Engineer: The starting design is a helical minibinder against a bacterial four helix bundle protein.

Target: MSRDYKKLKVWEVSHNLVIKVYKVTKKFPQSEWLGLISQMRRSAVSIPANIVEGAGRKSQKEYLHFLQTALSSANELDYYIYLVKELEFIQNETYEELKKDTQQIIKMLQGLIYRINKDLIADG

Starting binder: EDFTREEVIAFFEEFFAAFQEAFRRGKSPEEAVRRFKEIAREKLGDERFERFLREARRLYLREQ

Predicted complex (target, then binder):
Amino acid sequence: MSRDYKKLKVWEVSHNLVIKVYKVTKKFPQSEWLGLISQMRRSAVSIPANIVEGAGRKSQKEYLHFLQTALSSANELDYYIYLVKELEFIQNETYEELKKDTQQIIKMLQGLIYRINKDLIADG
Amino acid sequence: EDFTREEVIAFFEEFFAAFQEAFRRGKSPEEAVRRFKEIAREKLGDERFERFLREARRLYLREQ
Repeated sequence: MSRDYKKLKVWEVSHNLVIKVYKVTKKFPQSEWLGLISQMRRSAVSIPANIVEGAGRKSQKEYLHFLQTALSSANELDYYIYLVKELEFIQNETYEELKKDTQQIIKMLQGLIYRINKDLIADG
Repeated sequence: EDFTREEVIAFFEEFFAAFQEAFRRGKSPEEAVRRFKEIAREKLGDERFERFLREARRLYLREQ
């Protein structure tokens, strides 16, 4: 397939995860003086943003780079979700839902990155 | 022995910075949370740490 990001499951899941993260963090203080809320939102938004940016690139190497950035952001969000669960800022049901989505995204990105790396090595 | 709002914010930012450093060093999420809690307990003591967490939750949950 061409790189229509809207056909990618990983984009769809990450797009919906951004909405969930905003809904969850809306219940926290809107003050960004603690930093945690802004870091959660920024890392969440970075995932689909980098998938979209990479999909628009002509080069497979550039695509790979943006997907790696998306993966790094997903790992970062995973850290923040765990922290807020351990501090009891969110209920366990909410944590499990966010964790499931984040882990699904990480797995899909790893698989996509692996395939692109194989293609680049075969060409080079 | 209660914390002011400003104290909770300042302490949380300090402990959160330690958590972020653990992340940057590639530590597991569990290890990063452990580091957050260790620094907080060292700074505050066990009793005050539990009160700090209660106050932090109150600030995070009730200002919505």

How does it sit?

Analyst: Every structure and outcome here is a model's prediction, untested by experiment. The binder's first helix lays F12, F16, F19 and F23 across a largely hydrophobic target surface that includes L36, Y79, Y80, L83 and L87. Its second helix covers target Y82 to L87, and its third reaches the target loop carrying E88 and F89. This design is the template until a variant outperforms it.

Engineer: Which way does affinity move with the binder edits R5H+F16N+A32W?

Analyst: Sharply downward, in the prediction, with no reliable pose. Binder F16 lies against target L36, Q39, Y80 and L83, a greasy site that probably suits small, polar asparagine poorly. Tryptophan may also crowd target Y79, though the edits cannot be separated.

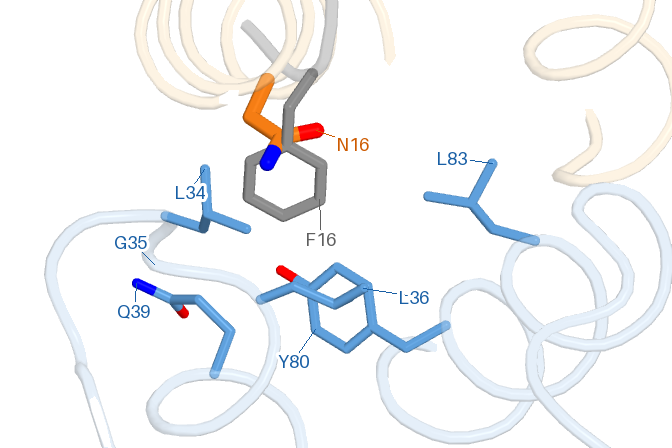
F16N overlaid on the template's pose near target L36, Q39, Y80 and L83, with the old side chain gray, the new orange and target residues blue. These views use one predicted model apiece and draw its polar contacts as dashes; the description keeps to bonds found in a majority of the models.

Engineer: Does S28R+V33I+K37R give the target a stronger partner?

Analyst: No, a weaker one is predicted. Binder R37 keeps the salt bridge to target E86, and position 28 still only grazes the target. But binder I33 and F36 both lose target L83, and F36 also loses L87, suggesting that the extra bulk unsettles the second helix.

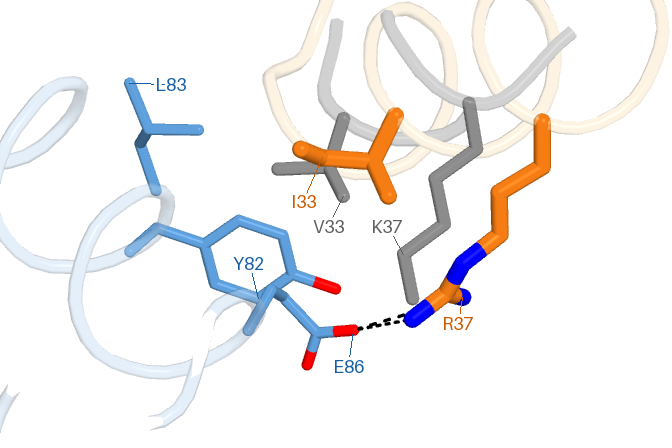
V33I and K37R beside target Y82, L83 and E86.

Engineer: Is E13Y+K37R likely to harm binding?

Analyst: Yes, the predicted harm is large. Binder E13 hydrogen-bonds to the target backbone at L34 and G35; tyrosine bonds to W33 and G35 instead. The salt bridge to target E86 survives, so the contacts hardly explain the size of the drop.

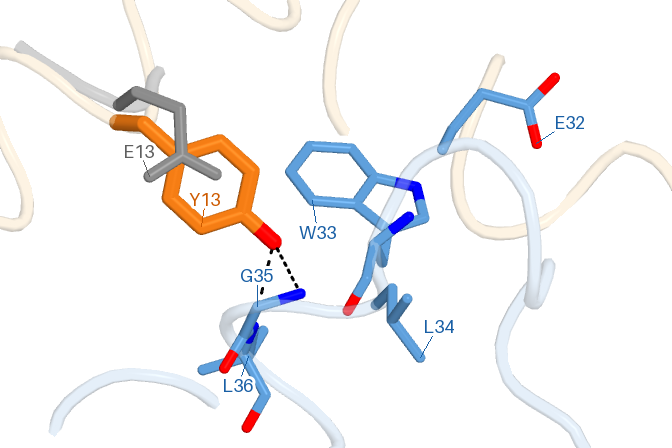
E13Y beside target W33, L34 and G35.

Engineer: Suppose I claim F19L+A32L+L61Y binds better than the template. Do you agree?

Analyst: No, it is predicted to bind far worse, and its placement is uncertain. Binder F19 spans target Y79, Y80 and L83, which leucine may cover less well. The other edits enlarge side chains touching target Y79 and F89, so crowding is also possible.

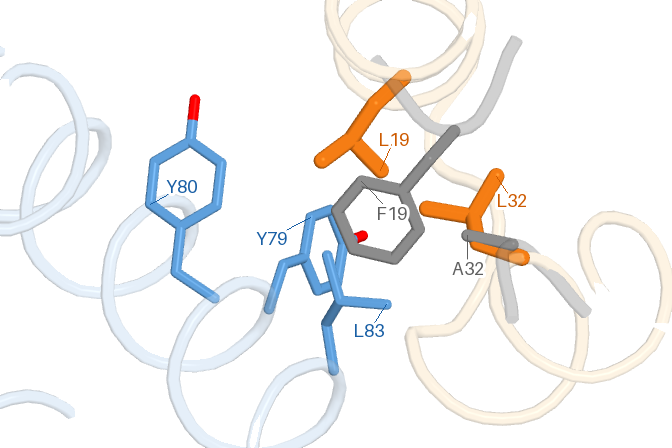
F19L and A32L beside target Y79, Y80 and L83.

Engineer: For F12M+E13D+V33N, what is the direction of any change?

Analyst: Downward: modelled binding deteriorates greatly. Binder M12 keeps target L87 and F89 but loses L34 and L36. The shorter D13 loses its hydrogen bond to target L34, and polar N33 leaves target Y82 and L83. Thinner hydrophobic packing is a plausible cause.

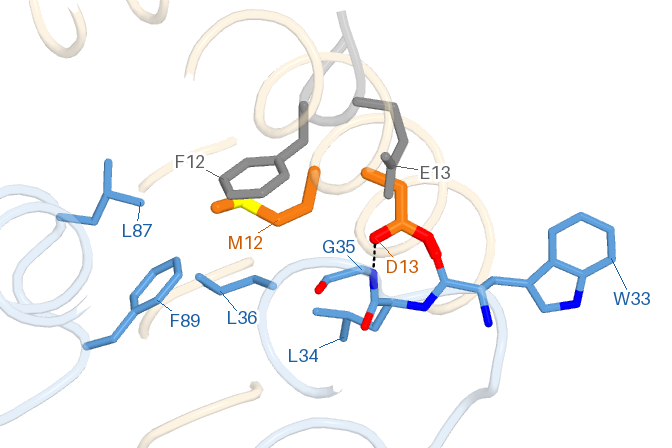
F12M and E13D beside target L34, G35, L36, L87 and F89.

Engineer: Where does F23L+A56S take affinity?

Analyst: Down, by prediction. Binder F23 rests on target E76 and Y79; leucine trades E76 for Y80, and binder Q20 loses its hydrogen bond to that tyrosine. Binder S56 gains contact with target F89, apparently without compensating.

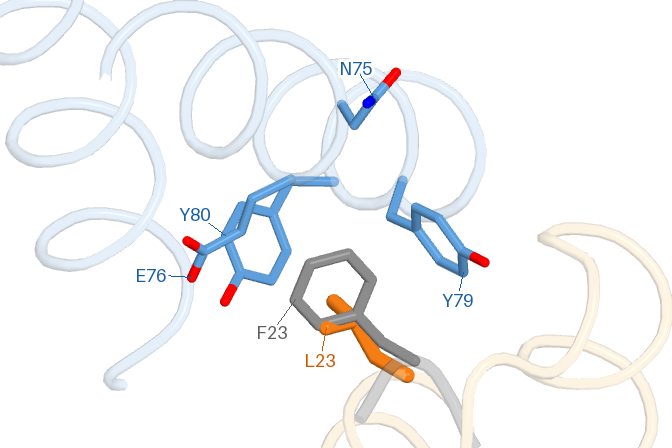
F23L beside target E76, Y79 and Y80.

Engineer: Would R5T+F12E+E13Y make a stronger partner?

Analyst: No, a much weaker one is expected, with no dependable pose. Binder F12 sits among target L34, L36, L87 and F89, where burying glutamate's charge would be costly. The accompanying edits, including tyrosine at 13 again, may contribute.

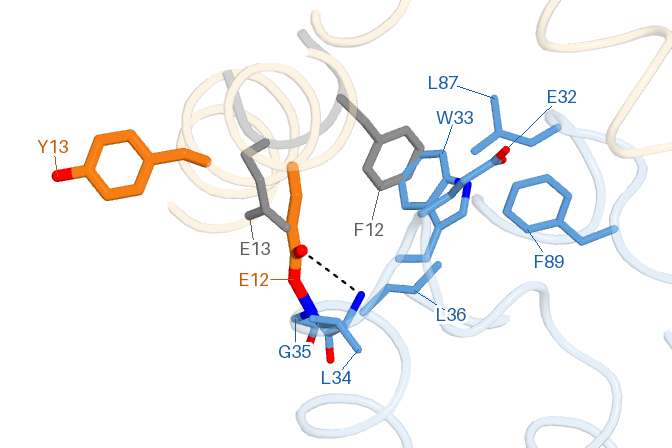
F12E and E13Y near target L34, G35, L36, L87 and F89.

Engineer: Should I expect Q20M+L61N to hurt?

Analyst: No, it is predicted to help, and it becomes the template. Binder position 20 exchanges a hydrogen bond to target Y80 for packing against it, while position 61 lets go of target F89. Flexible, nonpolar methionine plausibly suits the tyrosine ring, but neither edit is tested alone.

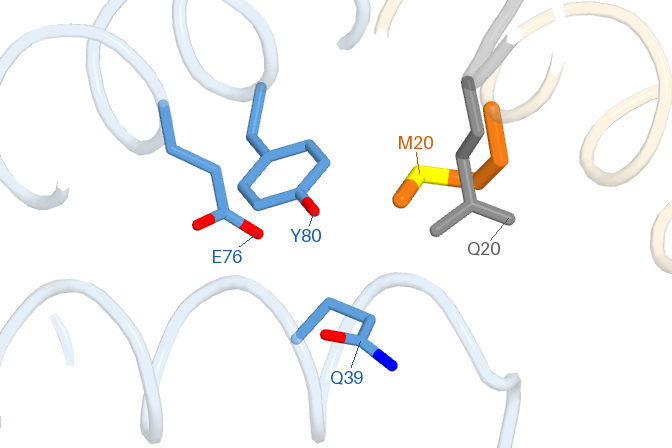
Q20M beside target Q39, E76 and Y80.

Engineer: My claim is that F16V+F23Y beats this template. Agree or disagree?

Analyst: Disagree; predicted binding is far worse, and no convincing pose emerges. Valine probably cannot fill binder F16's site between target L36 and Y80. Tyrosine at 23 adds a hydroxyl that would need accommodating near target E76 and Y79.

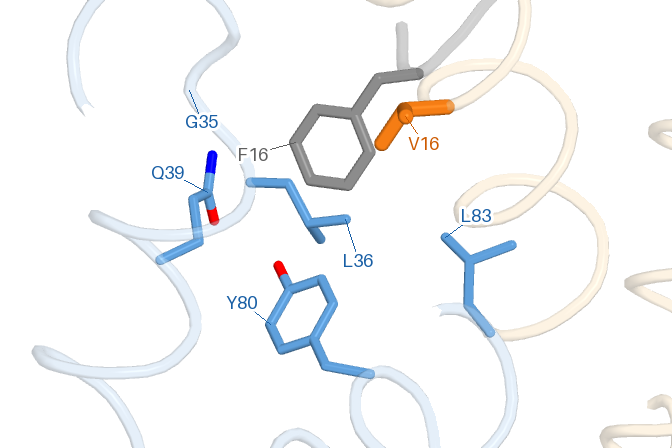
F16V near target L36, Q39, Y80 and L83.

Engineer: How does binding change with K27V+R57Y?

Analyst: It falls steeply in the model. Binder position 27 keeps its hydrogen bond to target Y79, which uses the binder's backbone. Tyrosine at 57 touches only target E88, losing arginine's packing on F89 and hydrogen bond to the L87 backbone. That makes 57 the likelier cause.

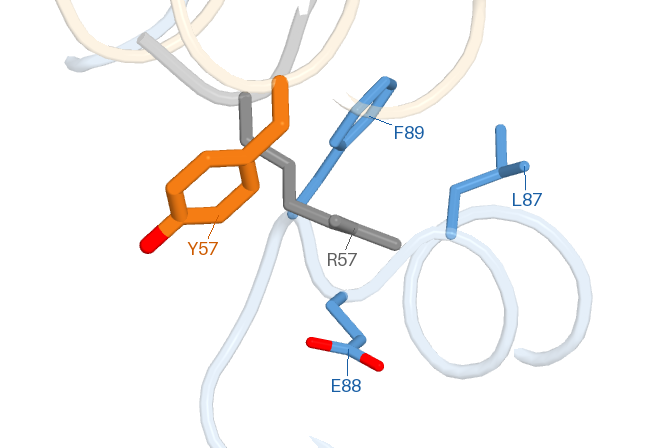
R57Y beside target L87, E88 and F89.

Engineer: Which direction does affinity go with E30T+L53M?

Analyst: Downward, as computed. Binder T30 hydrogen-bonds to target Y82 where glutamate packed, and binder M53 reaches target L87. However, binder R5 and I9 both lose target E32, including R5's salt bridge. Local gains may be offset by a shift elsewhere.

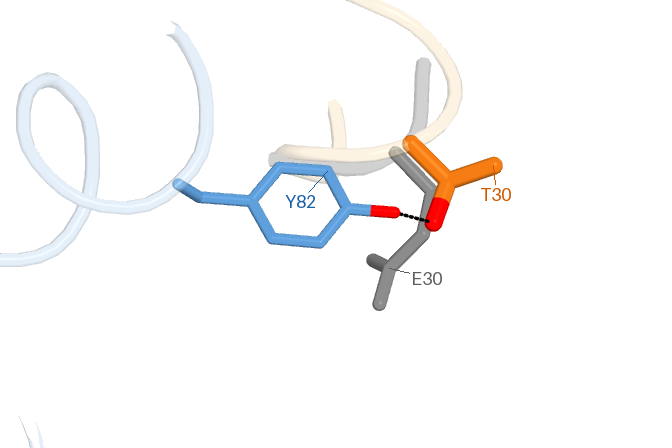
E30T beside target Y82.

Engineer: Does the target get a stronger partner from F16W+F19W?

Analyst: No, a far weaker one is predicted, without a settled pose. Both binder phenylalanines press on target Y80 and L83. Tryptophan preserves their aromatic character, so the trouble may be fitting larger rings side by side.

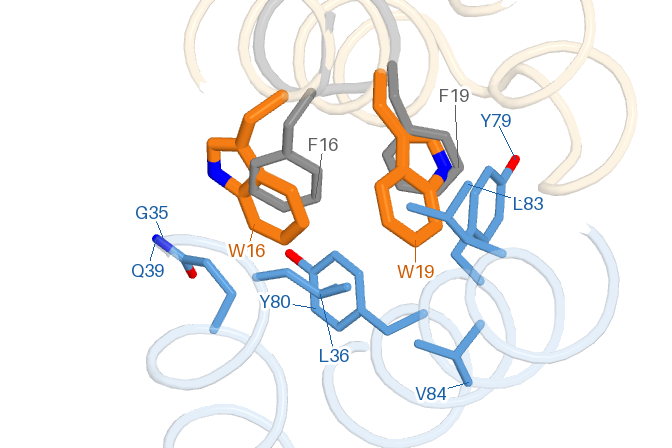
F16W and F19W overlaid on the template's pose near target L36, Y79, Y80 and L83.

Engineer: Is E13S+R57K likely to be harmful?

Analyst: Yes, severely so in the prediction. Binder S13 loses glutamate's hydrogen bond to the target G35 backbone. Binder K57 forms a salt bridge with target E88 but gives up L87 and F89, suggesting that positive charge alone cannot replace arginine's broad, hydrogen-bonding tip.

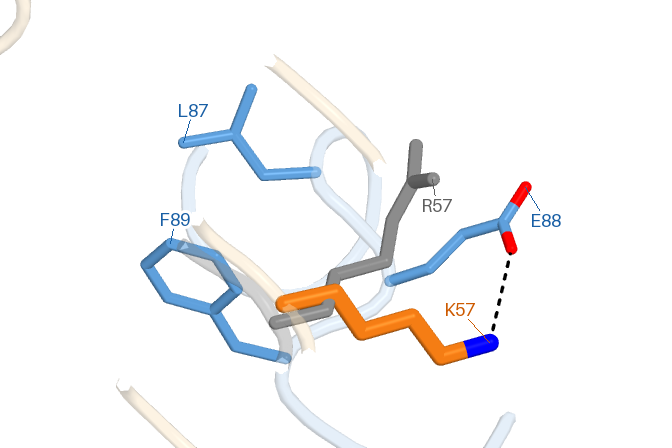
R57K beside target L87, E88 and F89.

Engineer: I propose that F23Y+S28M is the better binder. Agreed?

Analyst: No, it is modelled as much worse, with no trustworthy placement. Binder S28 only brushes target Y79, whereas F23 packs against it and E76. Both variants with tyrosine at 23 lose the pose, casting suspicion on the hydroxyl, though each carries another edit.

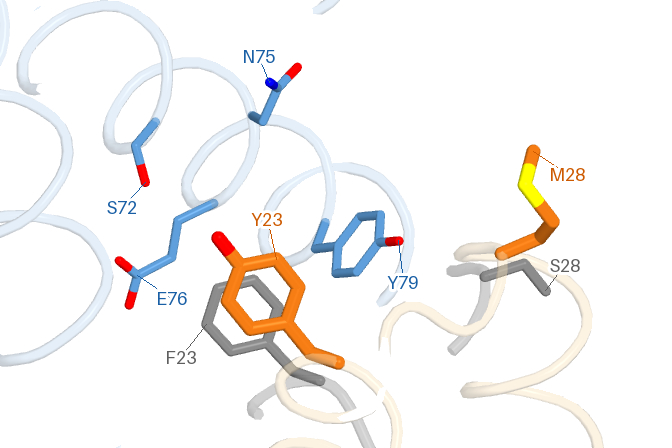
F23Y and S28M near target N75, E76 and Y79.

Engineer: What change, if any, comes with F36A+R57I+L59Q?

Analyst: Predicted binding deteriorates sharply, and the pose becomes uncertain. Alanine removes the binder ring covering target L83 and L87, and isoleucine cannot make arginine's side-chain hydrogen bonds. Binder L59 scarcely touches the target, so it is a less obvious cause.

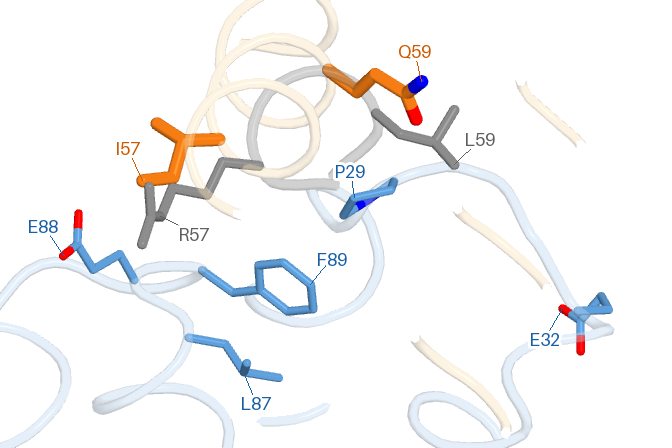
R57I and L59Q near target P29, E32, L87, E88 and F89.

Engineer: Which way does R5M+F12K+E13L move affinity?

Analyst: Far down, by prediction, leaving no reliable pose. Methionine and leucine cannot keep the salt bridge to target E32 or the hydrogen bond to target G35. Lysine would bring charge among target L36, L87 and F89, probably as unwelcome there as glutamate.

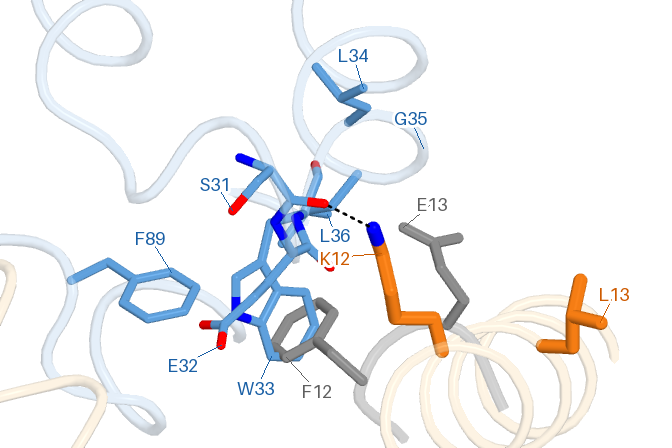
F12K and E13L near target G35, L36 and F89.

Engineer: Is F19W+E30R+K37H a stronger partner than the template?

Analyst: No, it is expected to be much weaker, and its position is unresolved. Tryptophan may again overfill the site on target Y79, Y80 and L83. The charge reversal beside target Y82 could also matter, as could histidine's poorer ability to pair with target E86.

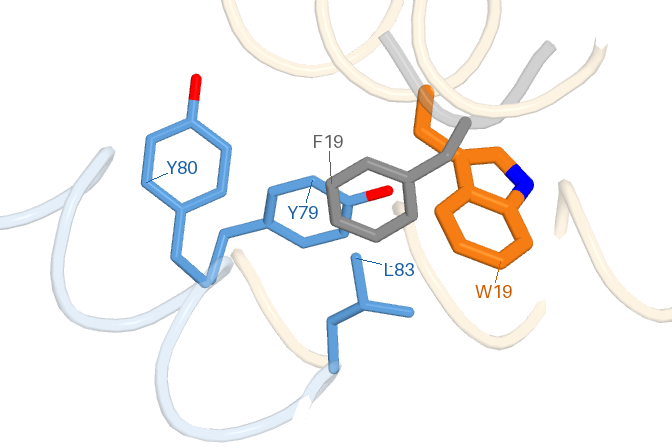
F19W near target Y79, Y80 and L83.

Engineer: Would F19W+P29L damage binding?

Analyst: Yes, heavily, the model predicts, and it finds no dependable pose. Binder P29 starts the second helix against target Y79 and Y82, so leucine could alter both turn and packing. Every variant with tryptophan at 19 loses its pose, which implicates that edit without isolating it.

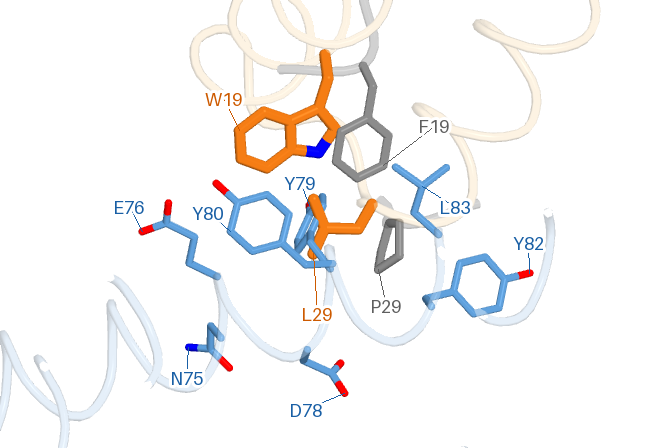
F19W and P29L overlaid on the template's pose near target Y79, Y80, Y82 and L83.

Engineer: Say I claim I9L+R35A+Y60W binds better. Do you agree?

Analyst: Yes, it is predicted to bind better, and it becomes the template. Binder Y60 touches target F28 and F89; tryptophan leaves F28, packs against T25, W33, L36, I37, V84 and F89, and hydrogen-bonds to the F89 backbone. Binder L9 adds target W33, while position 35 makes no lasting contact either way. Filling that hydrophobic pocket is the likeliest explanation, though the three edits come together.

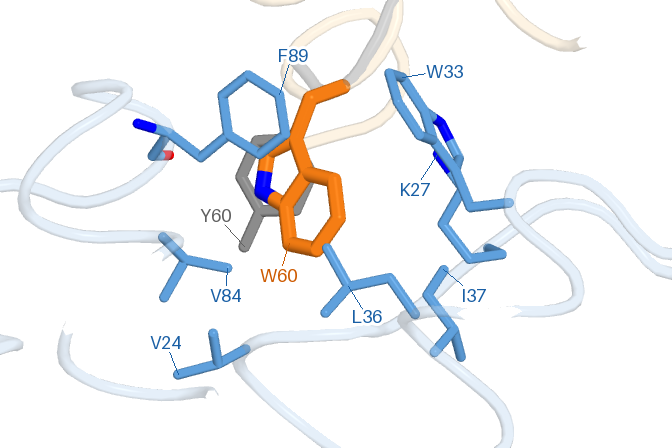
Y60W among target W33, L36, I37, V84 and F89.

Engineer: Which design is best overall?

Analyst: That one, carrying I9L+Q20M+R35A+Y60W+L61N. It is predicted to bind far better than the start, with a confidently modelled interface.

Final binder: EDFTREEVLAFFEEFFAAFMEAFRRGKSPEEAVRAFKEIAREKLGDERFERFLREARRLWNREQ

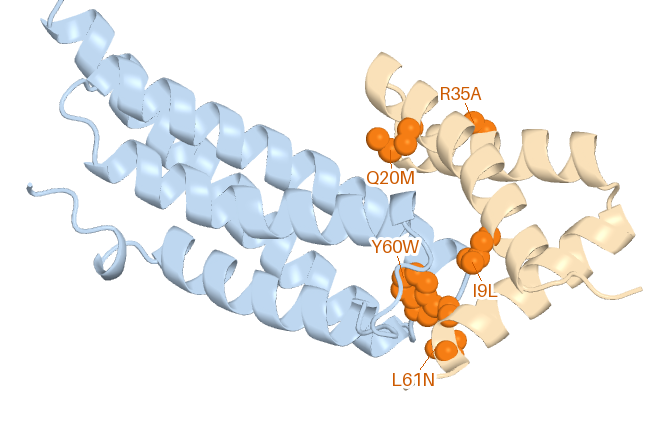
The final complex, with the target pale blue, the binder pale orange and side chains differing from the start as orange spheres.

Engineer: So what does this target want from a binder?

Analyst: The predictions favor phenylalanines at binder positions 12, 16, 19, 23 and 36, covering the target surface around L36, Y79, Y80, L83 and L87. They favor methionine at 20 against target Y80, leucine at 9 against target W33, and tryptophan at 60 in the pocket beside target I37, V84 and F89.

Near the edges, they favor binder R57 for the target's L87 to F89 stretch, R5 opposite target E32, and compact P29, A32 and V33 against target Y79 and Y82. Keeping binder E13 also looks prudent, although it has no listed contact in the final complex.

They argue against charged, polar or smaller replacements for the phenylalanines, tryptophan at 16 or 19, tyrosine at 23, and even lysine at 57. Because every variant combines edits, these preferences for individual positions remain inferences.